Interviewer: What surface of the target does this binder cover?

Designer: The target is a cupin from Hyphomicrobiales, and the binder, a nanobody, covers parts of several strands and the neighbouring loops. All structures and outcomes here are computed predictions, with nothing measured at the bench.

Interviewer: The target sequence is: MTASVKVRRLRADASGLSRFDTFEIERAMTIFAPPALPFPVSKPTSASRFVLLQLPAGWIGERHPSPARQILFCLAGCVRVTPGAGKPVTVGVGDTWLMEDTTGSGHKTEVISHVPFEAAVVQIPDEELR

The starting nanobody, numbered sequentially rather than by an antibody scheme, is: QVQLVESGGGLVQPGGSLRLSCVASGFTADRYAANWFRQAPGKEREFVAGVGGSDGKKYYADSVKGRFTVSRDDAKNTVYLQMNSLKPEDTGVYYCKRRDPDGIGDLWGQGTQVTVSS

In silico complex, binder last:
């Protein structure tokens, strides 16, 4: 049995306008932690470093490309992300956001929750999650 | 410690050409994306052109497509913007932006002035 994880992916088109799409990370039954029985695990993804960040309630960012190819896991609060083209996307607890718009005009981020937005941001090599 | 320095700006006639350079110092930039932005007086900073990190994909705003070419020379830690068929609308301060290797944010250069006037 496989169970996929839906990820919101943000990447620039040829004109430098970032757009959201969705891709899936497959999980397969894996003997990961013997003597535990198998459970669904994704293929390992290499990472270079991570940070934990906090944006205060009411925070509004200027439009900018992502500084690096990175995946965000929301831990608390909620942001609205406005891409270069297409509809804004909400990223809240349990959502995963792959930022690939390292070129182009980028995106805007606004904290729309009444509590601070908190996330883990993990930088990943270009060859991963393709 | 780490910085970006743009150069190559100047005054040119419409239809002319300029080549901008952005030299990174204090870090090796060959795995990171590079972007060119510009800002005209009284306007917001806008994306012009960029080149991806290790994939090398090139991106151009619609207003410059076909006239500008972005390129990189990793041995010189430099990114270039070749600007051909320049128009008065291309006038502005051109900024280079790259990832700050020691932080999580952006690294910007000081900018270079490009003036296209008849």

What does G52I+S54A do in CDR2?

Designer: It makes a poorer predicted binder, so the starting design remains the parent, the one each change builds on. Binder Gly52 grazes target Thr103, while Ser54 hydrogen-bonds to target Asp126. Alanine lacks serine's hydroxyl and isoleucine may crowd the site, but the variant cannot be placed reliably, so both explanations are tentative.

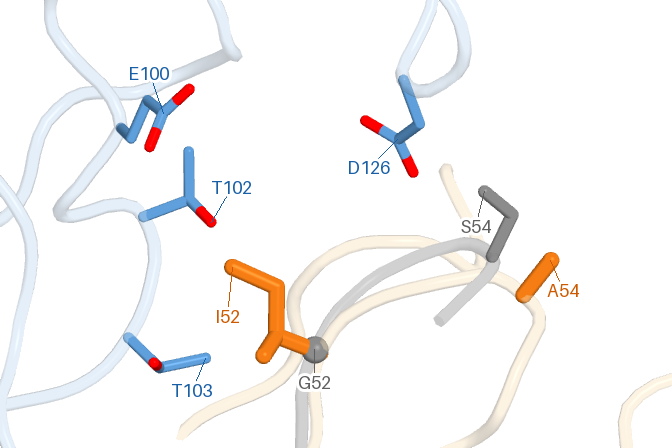
G52I+S54A laid onto the parent's pose near target Thr103 and Asp126, with old side chains gray, new ones orange and target residues blue. Dashes in these pictures mark polar contacts in a single prediction; the discussion ignores those that don't recur across predictions.

Interviewer: And Y59A+I104F?

Designer: This is a better predicted binder and becomes the parent. In CDR3, Ile104 rests against target Val51 alone, whereas phenylalanine also reaches Arg49, Phe50, Val121 and Gln123. In CDR2, Tyr59 covers target Ala12, Asp13, Ala14, Gly16 and Thr103, and alanine keeps only Ala14. Binder Arg31 also gains a salt bridge to target Glu127, and binder Lys65 settles against target Ser15. The ring plausibly suits that largely nonpolar strand patch, but neither change can take sole credit.

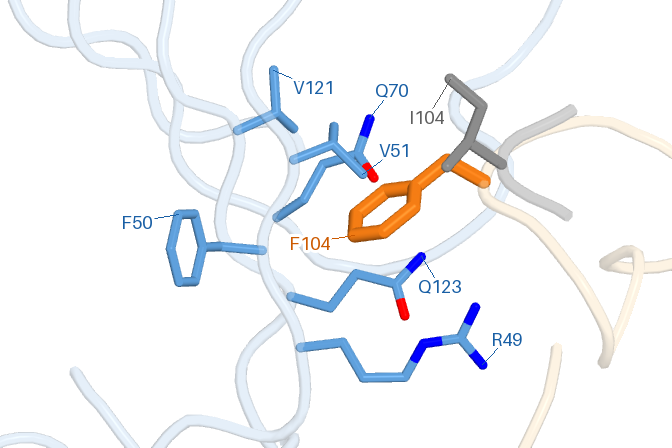
I104F among target Arg49, Phe50, Val51, Val121 and Gln123.

Interviewer: What about D106S in CDR3?

Designer: The result is a better predicted binder, and the change is kept. Binder Asp106 brushes target His64, Pro65 and Pro67, while serine brushes only Pro67, and the salt bridge from binder Arg31 disappears. Those contacts don't explain the gain, though a neutral side chain may sit more comfortably beside prolines.

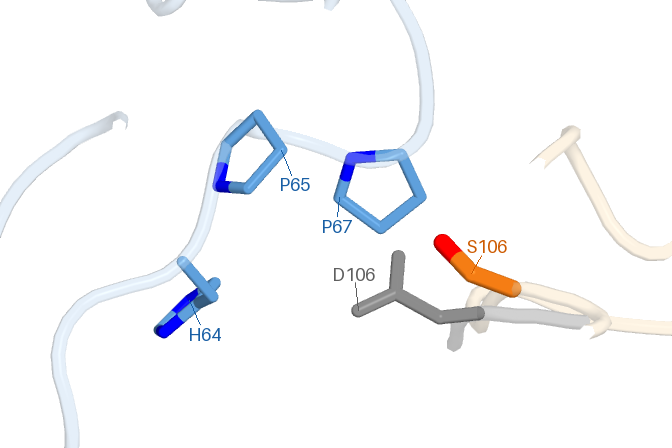
D106S beside target His64, Pro65 and Pro67.

Interviewer: How does F104Y fare?

Designer: It is a poorer predicted binder, so phenylalanine stays. Tyrosine gains a hydrogen bond to target Gln70 and retains Val51, Val121 and Gln123, but loses Arg49 and Phe50. Accommodating the hydroxyl may cost more than the bond returns, at least in this parent.

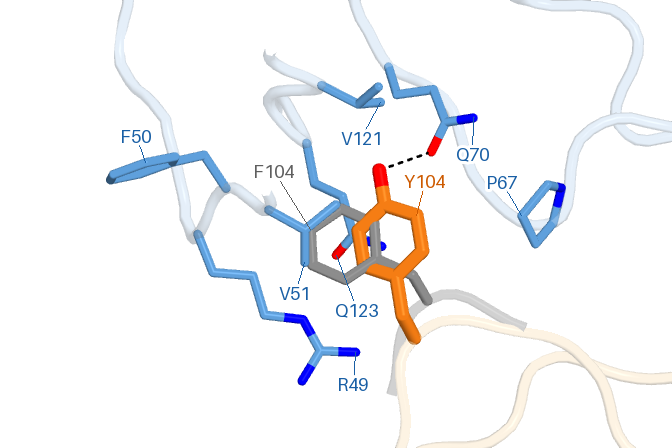
F104Y with target Arg49, Phe50, Val51 and Gln70.

Interviewer: And K97L+F104Y together?

Designer: That variant is about as good a predicted binder as the parent, which stays. Binder residue 97 lies against target Pro65 as either lysine or leucine. Tyr104 now keeps only target Val51. Near target Asp126, binder Ser54 loses its packing and binder Asp55 brings a like charge close. Leucine seems to offset the tyrosine's cost, but the contacts don't show how.

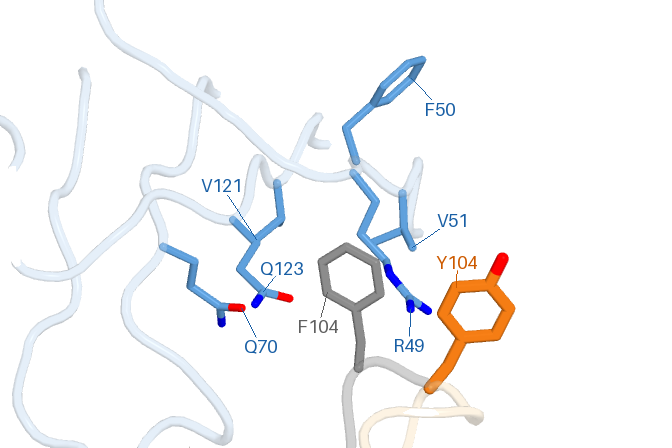
F104Y, from the paired variant, with target Val51, Gln70 and Val121.

Interviewer: What happens with A59L?

Designer: Leucine gives a poorer predicted binder and is dropped. It extends from target Ala14, which alanine already touches, to Gly16 and Thr103. Tyrosine reaches those too, so bulk here may hinder the seating of the surrounding interface even as it adds contact.

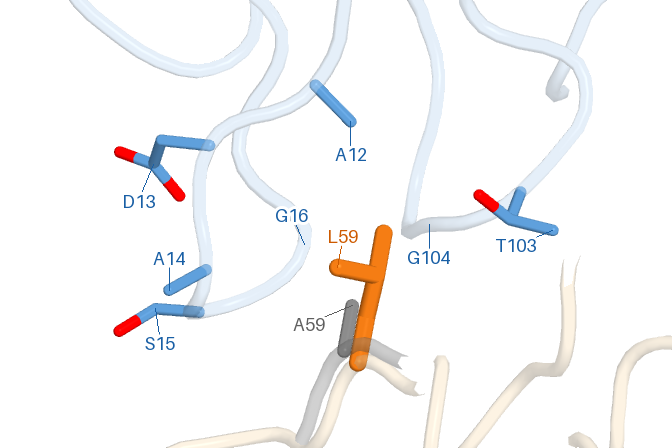
A59L near target Ala14, Gly16 and Thr103.

Interviewer: And G105M in CDR3?

Designer: It is a poorer predicted binder, so glycine remains. Both residues only skim target Pro67, and binder Arg99 is no longer close to the like charge of target Arg49. Neither observation explains the decline. Perhaps the loop relies on glycine's backbone freedom.

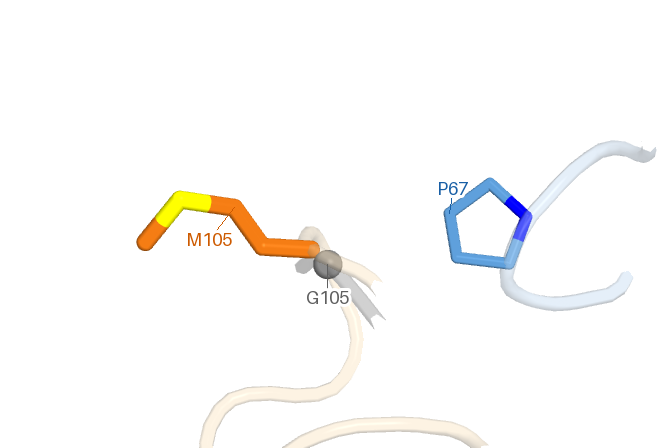
G105M beside target Pro67.

Interviewer: What does N35S do in CDR1?

Designer: It yields a much poorer predicted binder and is discarded. Binder Asn35 hydrogen-bonds to the backbone of target Thr102 and Gly104 and rests against Thr103. Serine hardly reaches them, probably being too short to replace an amide that both donates and accepts hydrogen bonds. Binder Ser54 also loses its bonds to target Asp126.

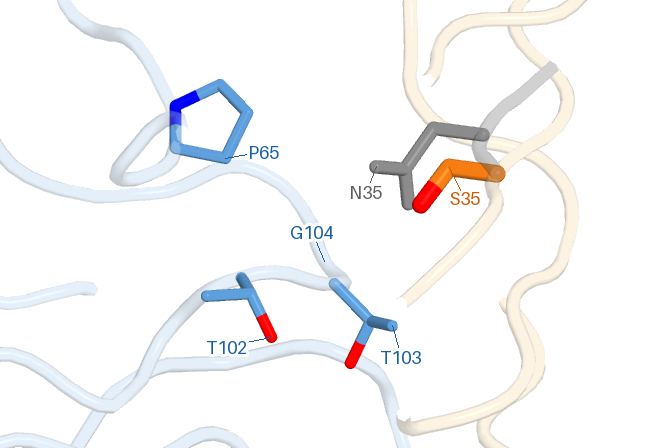
N35S facing target Thr102, Thr103 and Gly104.

Interviewer: How about D102Y in CDR3?

Designer: It is neither a better nor a poorer predicted binder, and the parent stands. Aspartate and tyrosine both make only glancing contact with target Arg49, suggesting that the negative charge contributes little here.

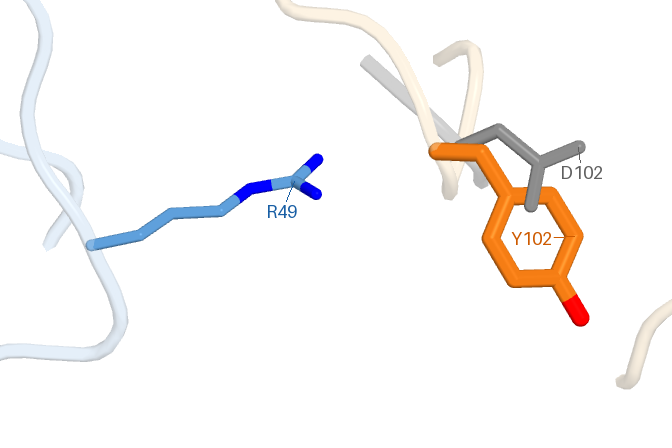
D102Y near target Arg49.

Interviewer: And D30S+A34G?

Designer: Predicted binding is essentially unchanged, and neither change is adopted. These CDR1 positions have no consistent target contact before or after, which may explain their tolerance.

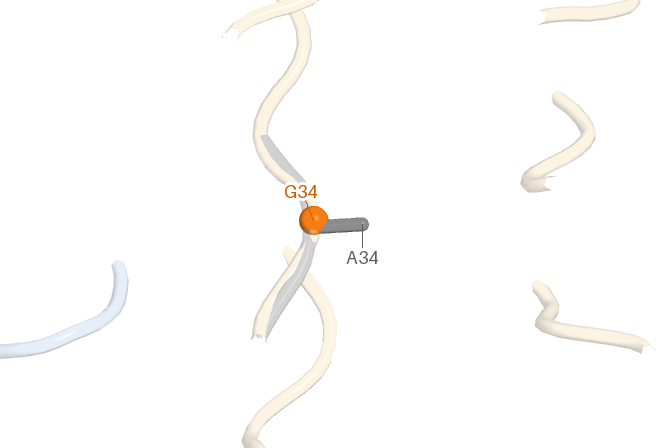
A34G, with no target residue near enough to draw.

Interviewer: What comes of G105V?

Designer: A poorer predicted binder, so Gly105 stays. Valine loses the light touch on target Pro67, and the backbone of binder Pro101 loses a hydrogen bond to target Arg49. Taken with methionine, this suggests that a sizeable side chain here disturbs the shape of CDR3.

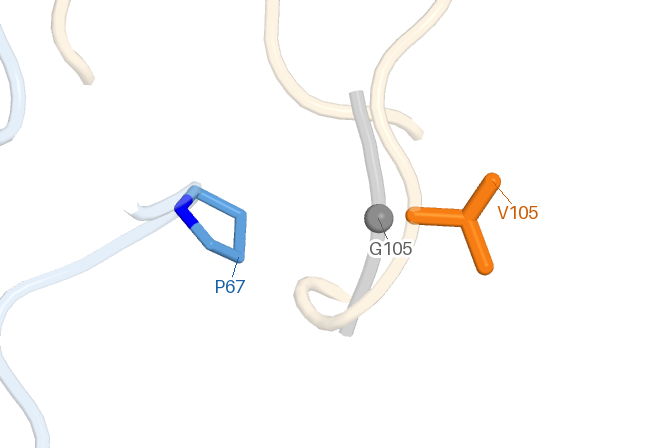
G105V with target Pro67.

Interviewer: And G50Q in CDR2?

Designer: This variant is a far poorer predicted binder and is set aside. Binder Gly50 just meets target Thr103, so there may be no room for glutamine. With no dependable structure for the variant, that remains a guess.

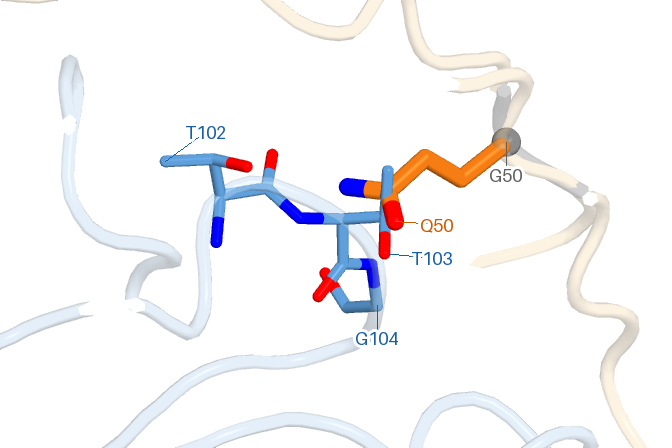
G50Q laid onto the parent's pose by target Thr102, Thr103 and Gly104.

Interviewer: What about N35S+K97S?

Designer: The pair makes a much poorer predicted binder, and the parent is retained. Binder Ser35 again lacks the bonds to target Thr102 and Gly104, while Ser97 gives up lysine's contact with target Pro65. N35S alone already causes a large decline, so the share of K97S is unclear.

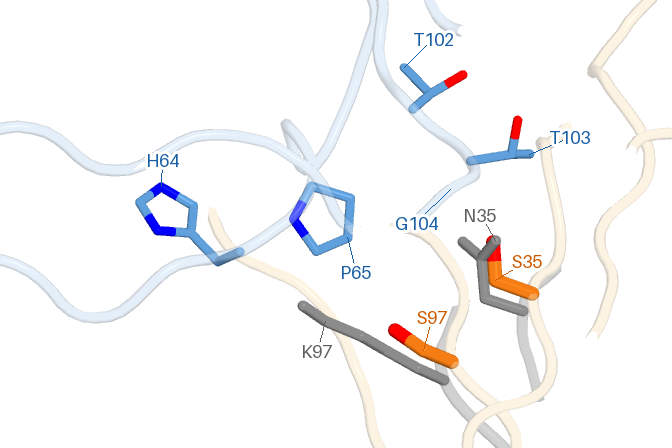
N35S+K97S near target Pro65, Thr102, Thr103 and Gly104.

Interviewer: How does A33P+G103L fare?

Designer: It is a better predicted binder and becomes the parent. In CDR1, proline lies against target Thr102, as alanine does. In CDR3, the parent's Gly103 only brushes target Arg49 and Gln123, whereas Leu103 makes a backbone hydrogen bond to Arg49. Both changes restrict the backbone and might steady their loops, but their effects can't be separated.

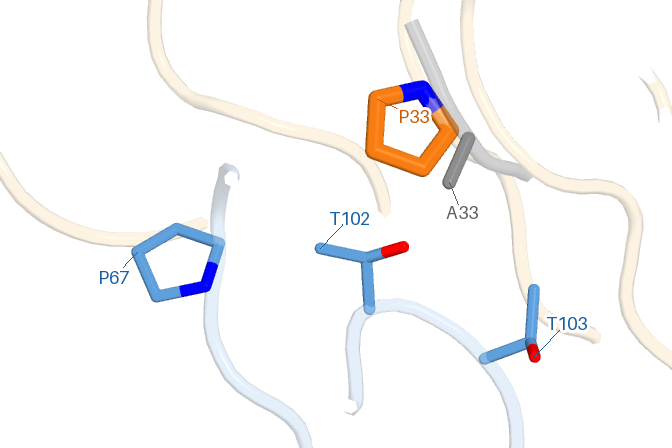
A33P beside target Pro67, Thr102 and Thr103.

Interviewer: And N35D+P101S?

Designer: That gives a far poorer predicted binder, so neither is kept. In the parent, Asn35 bonds to the target backbone and Pro101 to target Arg49. Aspartate lacks asparagine's donor group, and serine may loosen CDR3, but the variant's placement is too uncertain to confirm either idea.

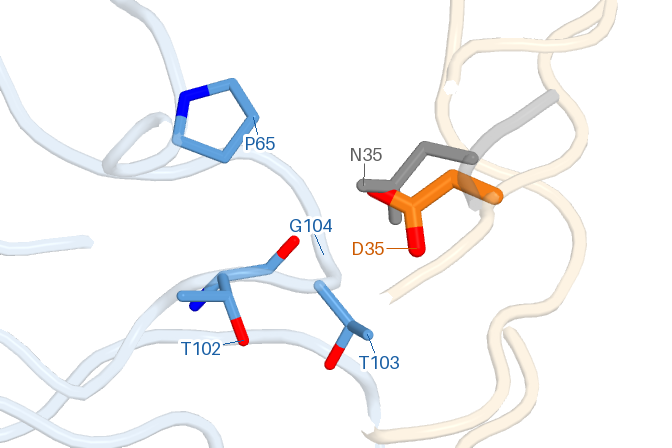
N35D with target Thr102, Thr103 and Gly104.

Interviewer: Which design is best overall?

Designer: The one carrying A33P+Y59A+G103L+I104F+D106S, a far better predicted binder than the start, with a confidently modelled interface. Its sequence is: QVQLVESGGGLVQPGGSLRLSCVASGFTADRYPANWFRQAPGKEREFVAGVGGSDGKKAYADSVKGRFTVSRDDAKNTVYLQMNSLKPEDTGVYYCKRRDPDLFGSLWGQGTQVTVSS

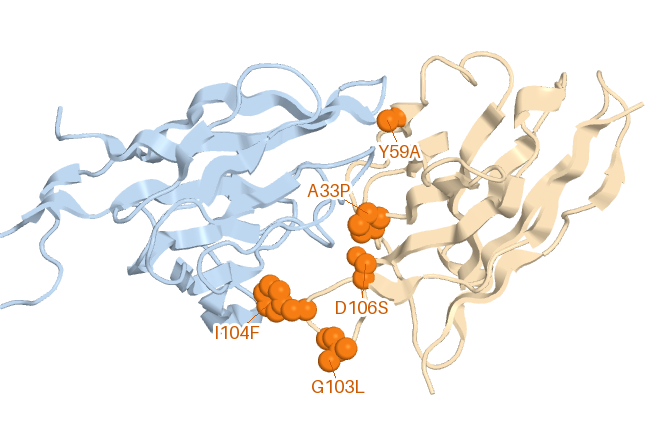
The whole final complex, with the target pale blue, the binder pale orange and side chains that differ from the start as orange spheres.

Interviewer: So what does this target want from a binder?

Designer: The predictions favor an amide, Asn35, bonding to the target backbone at Thr102 and Gly104, and a nonpolar ring, Phe104, on the target strands around Val51. Around these, binder Ser54 bonds to target Asp126, binder Arg99 to target Gln123, and the backbone of binder residues 101 to 103 to target Arg49. In the framework, Phe37 and Phe47 cover target loops, while Tyr60, Asp62 and Lys65 bond to target Ala14 or Ser15, though no variant tests them.

They also favor small binder residues at 59 and 106, glycine at 50 and 105, and Pro33 together with Leu103. They disfavor shortening Asn35, adding bulk at 50, 59 or 105, and adding a hydroxyl to Phe104 as a lone change.